Side-chain choices in a nanobody against a DUF2190 family protein

The nanobody covers a surface of its target, a DUF2190 family protein, made of two loops and the strands beside them. One loop is rich in small residues, including threonine and serine, and offers hydroxyl and backbone groups for hydrogen bonding. The other carries a pair of aspartates, an isoleucine, glycines and a proline.

Target sequence: MAAPNIVNVATITAKTDTLKLTGTSAVALLSNAASSGKVLKVNSLVVANIDGTSAATITVGIYPQDDIGGTPVLLASTISVPADASLVVIDKNMGLYLEEDTSIGVTASAADDLACTITYEELS

Starting nanobody sequence: AVQLQASGGGFVQPGGSLRLSCAASGFYFSLHAMGWFRQAPGKEREFVSYIEGIDGTTYYEDSVKGRFTISRDNSKNTVYLQMNSLRAEDTATYYCAADVRGADYYDEGNYGYWGQGTQVTVSS

All structures and outcomes here are computed predictions, and none has been confirmed by experiment. Residues are numbered sequentially along each chain, without an antibody numbering scheme. Every mutation is in the binder, and each variant is made from and compared with the best design so far, called the reference.

1. G26L, in CDR1, is predicted to bind more weakly than the starting design. Binder Gly26 forms a backbone-to-backbone hydrogen bond with target Gly70, whereas the leucine variant cannot be placed reliably on the target. Glycine may allow a backbone shape that residues with side chains adopt less easily.

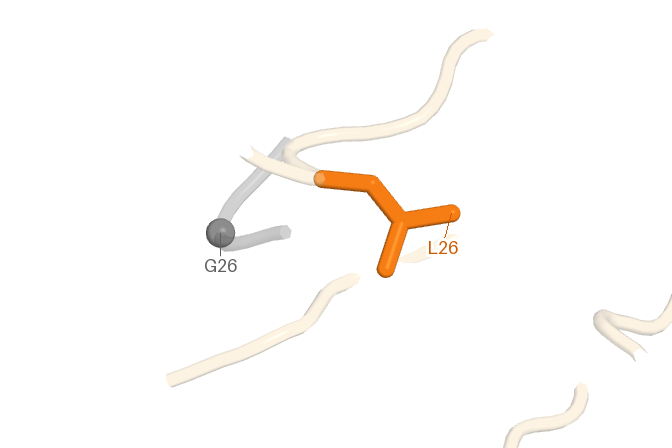
G26L is overlaid on the reference pose, with the old residue gray and the new one orange; target residues, blue in these close-ups, are too distant to appear here. Each close-up shows one of several predicted models, with close polar atoms joined by dashes; the text follows the consensus of the predictions, so the two can differ.

2. With E52N, in CDR2, computed binding goes down. The binder's glutamate hydrogen-bonds to target Ser25, and with asparagine no dependable binding arrangement emerges. The shorter, neutral side chain may be unable to reach the serine or to accept its hydrogen bond as well.

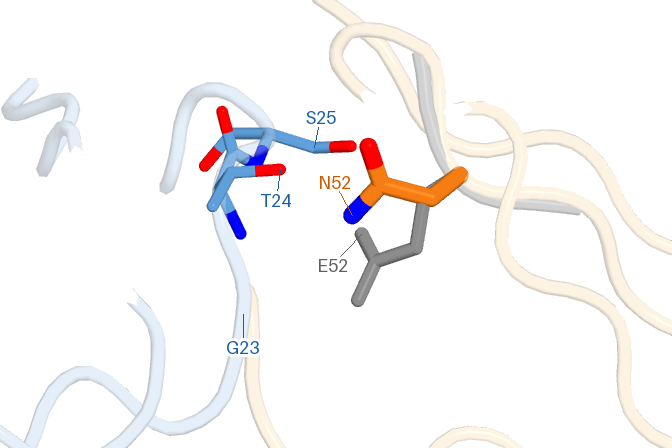
E52N is overlaid on the reference pose beside target Gly23, Thr24 and Ser25.

3. A33H, in CDR1, is predicted to be harmful. Binder Ala33 only grazes target Ser25, and the position of the histidine variant on the target is uncertain. A light contact need not mean spare room: an imidazole ring may simply not fit where a methyl group does.

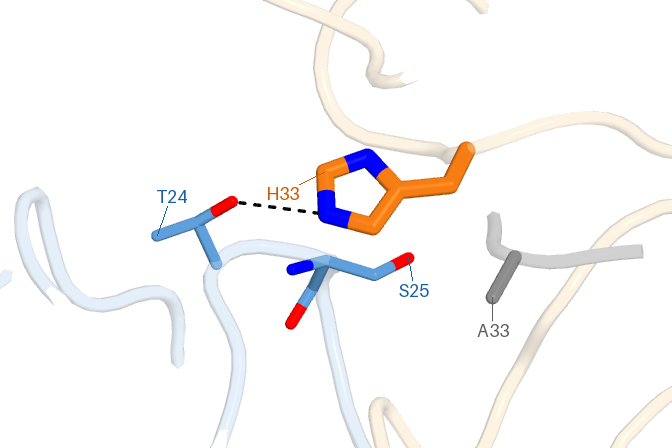
A33H is shown with target Thr24 and Ser25.

4. Y28S, also in CDR1, is expected to reduce affinity. Binder Tyr28 rests against target Pro72, a common pairing of an aromatic ring with proline, while the serine variant has no trustworthy modelled pose. Serine may offer too little nonpolar surface here. The starting design remains the reference.

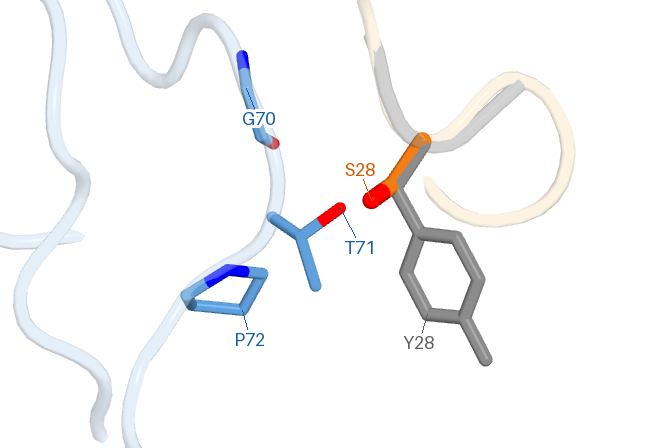
Y28S is overlaid on the reference pose near target Gly70, Thr71 and Pro72.

5. Y28T is predicted to bind far more tightly. The tyrosine's packing against target Pro72 gives way to faint contacts with target Gly70, Thr71 and Pro72, which do not explain so large a gain. Threonine differs from serine by a methyl group on its beta carbon, and this compact, branched shape may settle CDR1 better than either serine or a bulky ring. Y28T is carried forward.

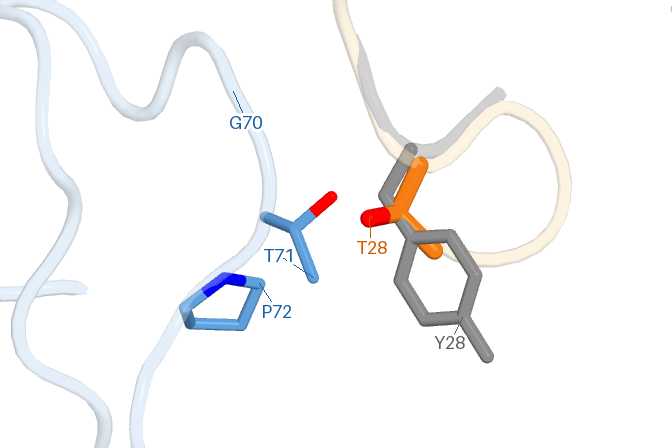
Y28T is shown with target Gly70, Thr71 and Pro72.

6. Computed binding goes up with L31F, in CDR1. Both leucine and phenylalanine make a backbone hydrogen bond with the backbone of target Ala26, but phenylalanine also lies against target Pro72. The ring probably helps by adding nonpolar contact, so that one residue engages both target loops. L31F joins Y28T in the reference.

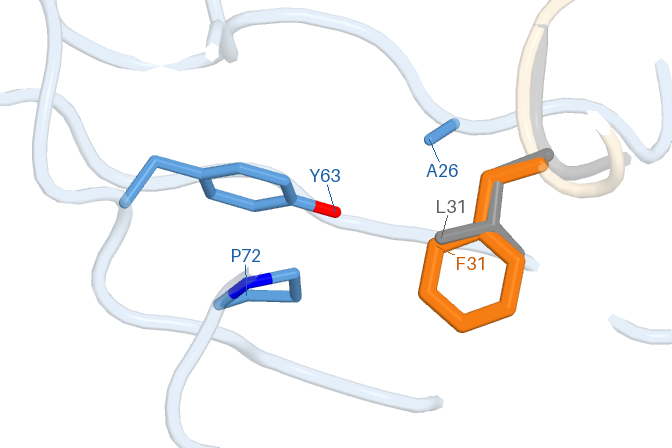
L31F appears among target Ala26, Tyr63 and Pro72.

7. A33L is predicted to bind much worse. In the current reference, the backbone of binder Ala33 hydrogen-bonds to target Ser25; leucine keeps no consistent contact with the target. Binder His32 also loses its hydrogen bond to the backbone of target Ile68, and binder Val100 and Tyr113 stop packing against target Asp67. Such scattered losses suggest that the extra bulk shifts the whole binder.

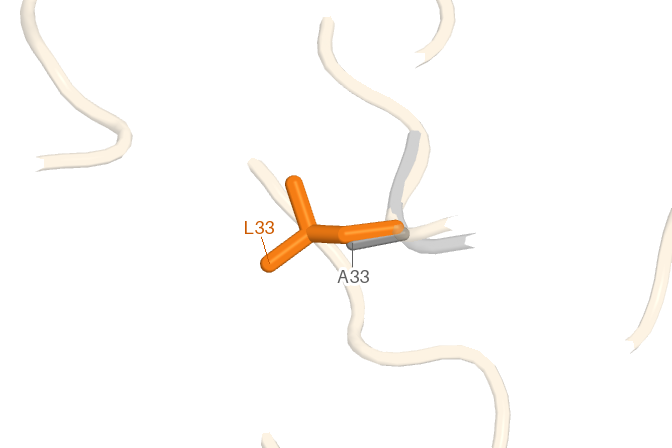
A33L is shown with the reference binder overlaid on the variant's pose and no target residue near enough to draw.

8. D55N, in CDR2, is expected to reduce affinity sharply. Binder Asp55 both hydrogen-bonds to target Thr24 and sits against it, but the asparagine variant finds no convincing placement. The two side chains are nearly the same size, so the loss probably reflects the missing charge or the exchange of an accepting oxygen for a donating amide group.

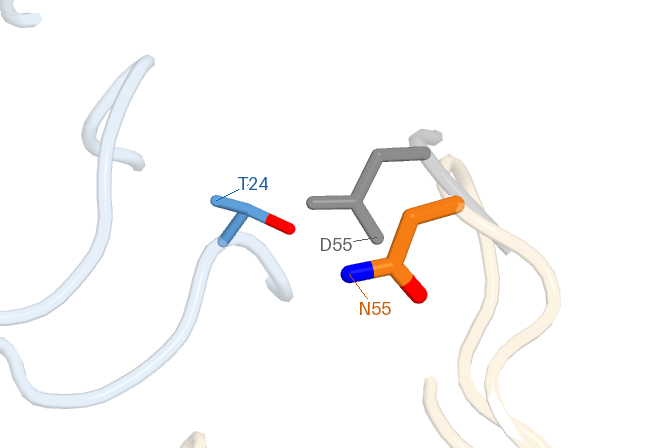
D55N is shown next to target Thr24.

9. V100H, in CDR3, is predicted to be very harmful. Binder Val100 pairs its backbone with that of target Ala28 and nestles against target Asp67 and Ile68. With histidine, the modelled complex is too uncertain to read. A larger, more polar ring plausibly fits poorly where the two backbones must approach closely.

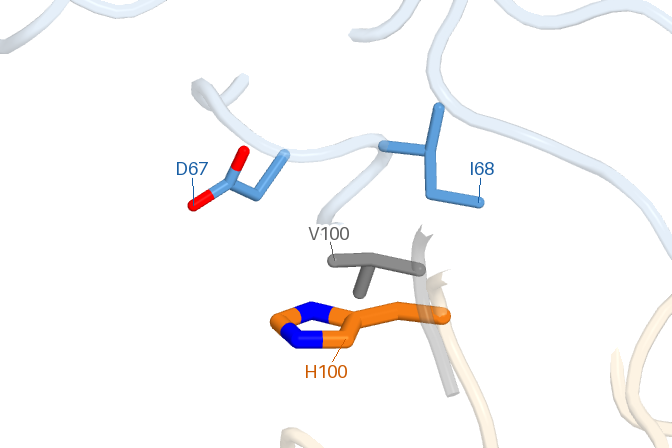
V100H is shown with target Asp67 and Ile68.

10. D99L, in CDR3, is expected to enhance affinity. Aspartate brushes target Ala26 and Ile68, and leucine does the same while also just reaching target Val27. Elsewhere, binder Glu52 gains a hydrogen bond to the backbone of target Thr24, while target Ile68 loses its backbone hydrogen bond with binder His32 and its packing with binder Val100. These mixed changes give no clear explanation, though leucine may suit the nonpolar neighbours better than a carboxylate does. The reference now carries Y28T, L31F and D99L.

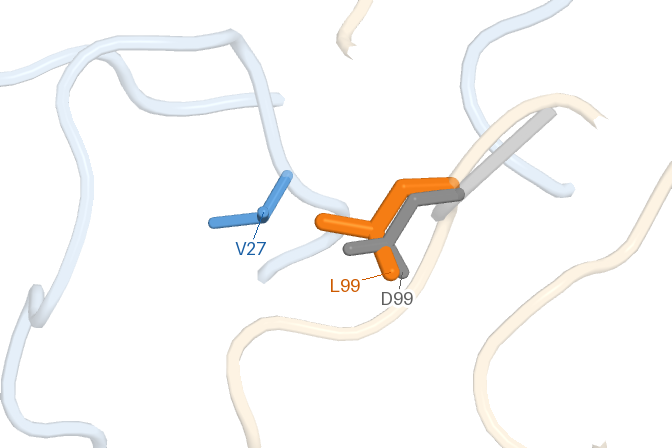
D99L appears beside target Val27.

11. F31A is predicted to bind more weakly. Alanine preserves the backbone hydrogen bond with target Ala26 but gives up the contact with target Pro72. Both leucine and alanine lack that contact and fall behind phenylalanine, which supports the idea that the ring's packing matters. Binder Phe31 stays.

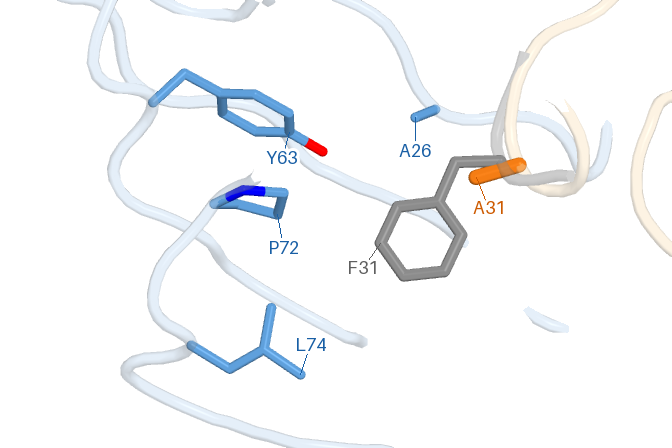
F31A is shown with target Ala26, Tyr63, Pro72 and Leu74.

12. I54G, in CDR2, leaves computed binding about the same. Binder Ile54 has no persistent contact with the target. Glycine forms a hydrogen bond between its backbone and that of target Thr24, and the backbone of binder Asp55 gains one to the same threonine. The cost of ordering a more flexible loop may cancel these gains, and the mutation is not kept.

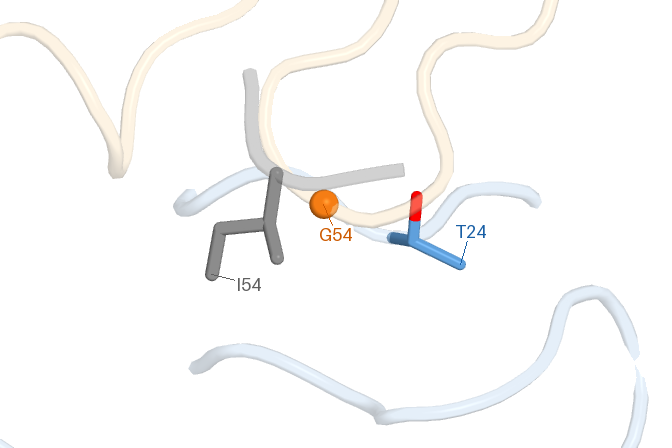
I54G is shown alongside target Thr24.

13. With T28G, computed binding goes down. The threonine's light contacts with target Gly70, Thr71 and Pro72 shrink to a glancing contact with Gly70 alone. Together with the serine and tyrosine variants, this suggests that the position favors a small but branched side chain, perhaps to restrain the loop. The reference retains threonine.

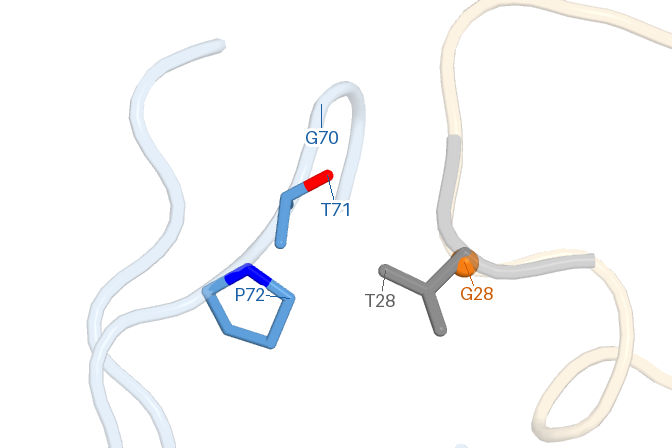
T28G appears with target Gly70, Thr71 and Pro72.

14. F27M, in CDR1, is predicted to be harmless, though it brings no gain. Binder Phe27 skims target Ile68 and Gly70, whereas methionine skims only Gly70, and binder His32 regains its hydrogen bond to the backbone of target Ile68. Either hydrophobic residue seems adequate for such a marginal contact, and the reference is unchanged.

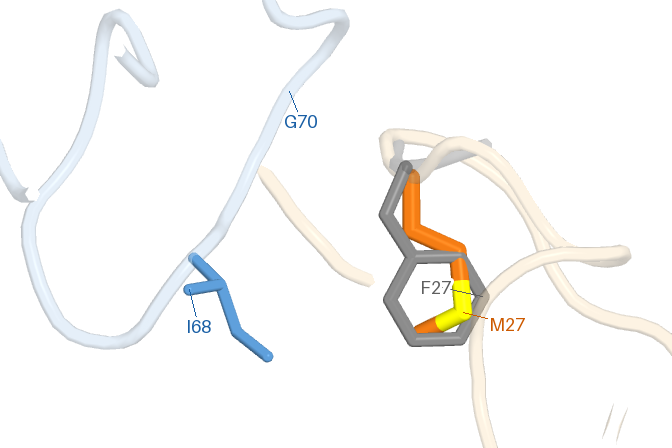
F27M is shown near target Ile68 and Gly70.

15. R101Y, in CDR3, is predicted to bind about as tightly as the reference. Binder Arg101 forms a salt bridge with target Asp67; tyrosine instead hydrogen-bonds to that aspartate and leans against it. The backbone of binder Ala103 also gains a hydrogen bond to target Thr22. The new contacts appear to make up for the lost charge pair without surpassing it, so arginine stays.

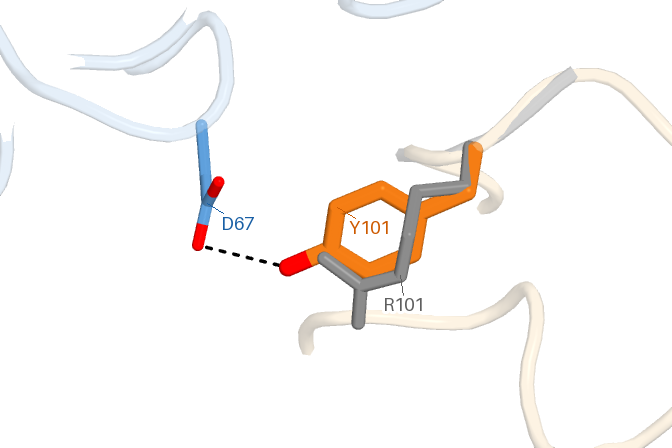
R101Y is shown with target Asp67.

16. G26Y is predicted to bind worse. The backbone hydrogen bond with target Gly70 survives, and the ring adds no contact, so the contacts do not account for the decline. As with leucine at this position, a preference of the loop for glycine's backbone freedom is a reasonable inference.

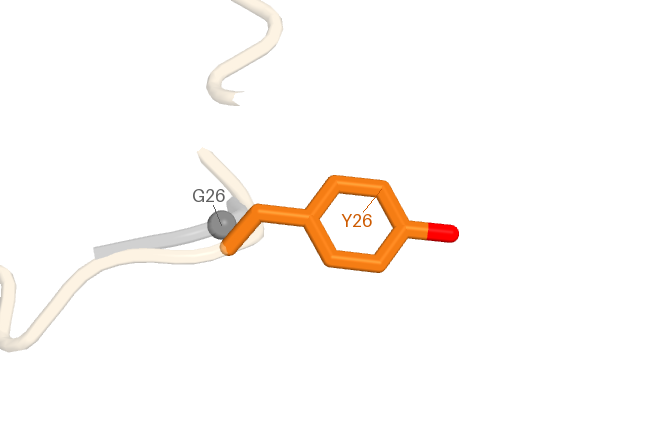
G26Y is shown with no target residue close enough to be drawn.

17. Computed binding goes down steeply with A33R. The alanine's backbone hydrogen bond to target Ser25 is replaced by arginine packing against target Ser25 and Val27. Binder His32 and Val100 recover their contacts with target Ile68, and binder Ala103 settles against target Thr22. However, binder Phe31 comes off target Pro72, and binder Glu52 loses both its packing with target Gly23 and its hydrogen bond to the backbone of target Thr24. Bulk here again seems to disturb the interface, and the contacts gained apparently matter less than those lost.

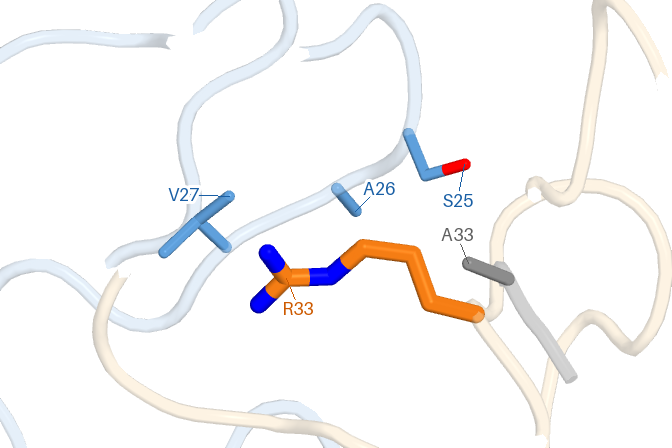
A33R is shown with target Ser25, Ala26 and Val27.

The best design overall is variant 10, which combines Y28T, L31F and D99L. It is predicted to bind far more tightly than the starting nanobody, and its interface is modelled with confidence.

Final sequence: AVQLQASGGGFVQPGGSLRLSCAASGFTFSFHAMGWFRQAPGKEREFVSYIEGIDGTTYYEDSVKGRFTISRDNSKNTVYLQMNSLRAEDTATYYCAALVRGADYYDEGNYGYWGQGTQVTVSS

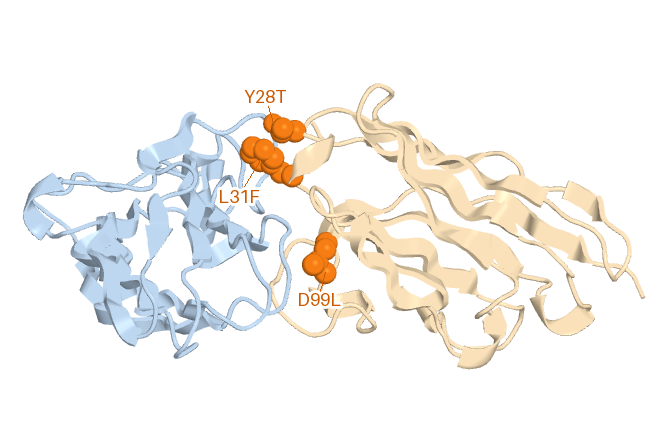
The whole final complex is shown with the target pale blue, the binder pale orange and the side chains changed by Y28T, L31F and D99L as orange spheres.

Along the target's stretch from Gly23 to Ala28, the predictions favor a close approach with hydrogen bonding. The backbones of binder Ala33 and Gly53 bond to target Ser25, that of binder Phe31 to target Ala26, and that of binder Val100 to target Ala28. The acidic binder residues Glu52 and Asp55 engage the loop around target Thr24 and Ser25, and both are preferred to asparagine.

On the target's other loop, binder Gly26 bonds to target Gly70, binder His32 rests on target Ile68, and an aromatic ring at binder position 31 is favored against target Pro72. Binder Val100, Arg101 and Tyr113 gather around target Asp67, with tyrosine serving about as well as arginine at position 101. Binder His32, Gly53 and Tyr113 are never varied, so their side-chain preferences remain open.

Lightly touching binder positions matter too: the predictions favor compact, branched threonine at 28 and nonpolar leucine over aspartate at 99, while tolerating methionine at 27 and glycine at 54. They argue against bulky replacements for binder Gly26, against histidine at 100, and especially against enlarging binder Ala33, where every larger residue tried lowers computed binding.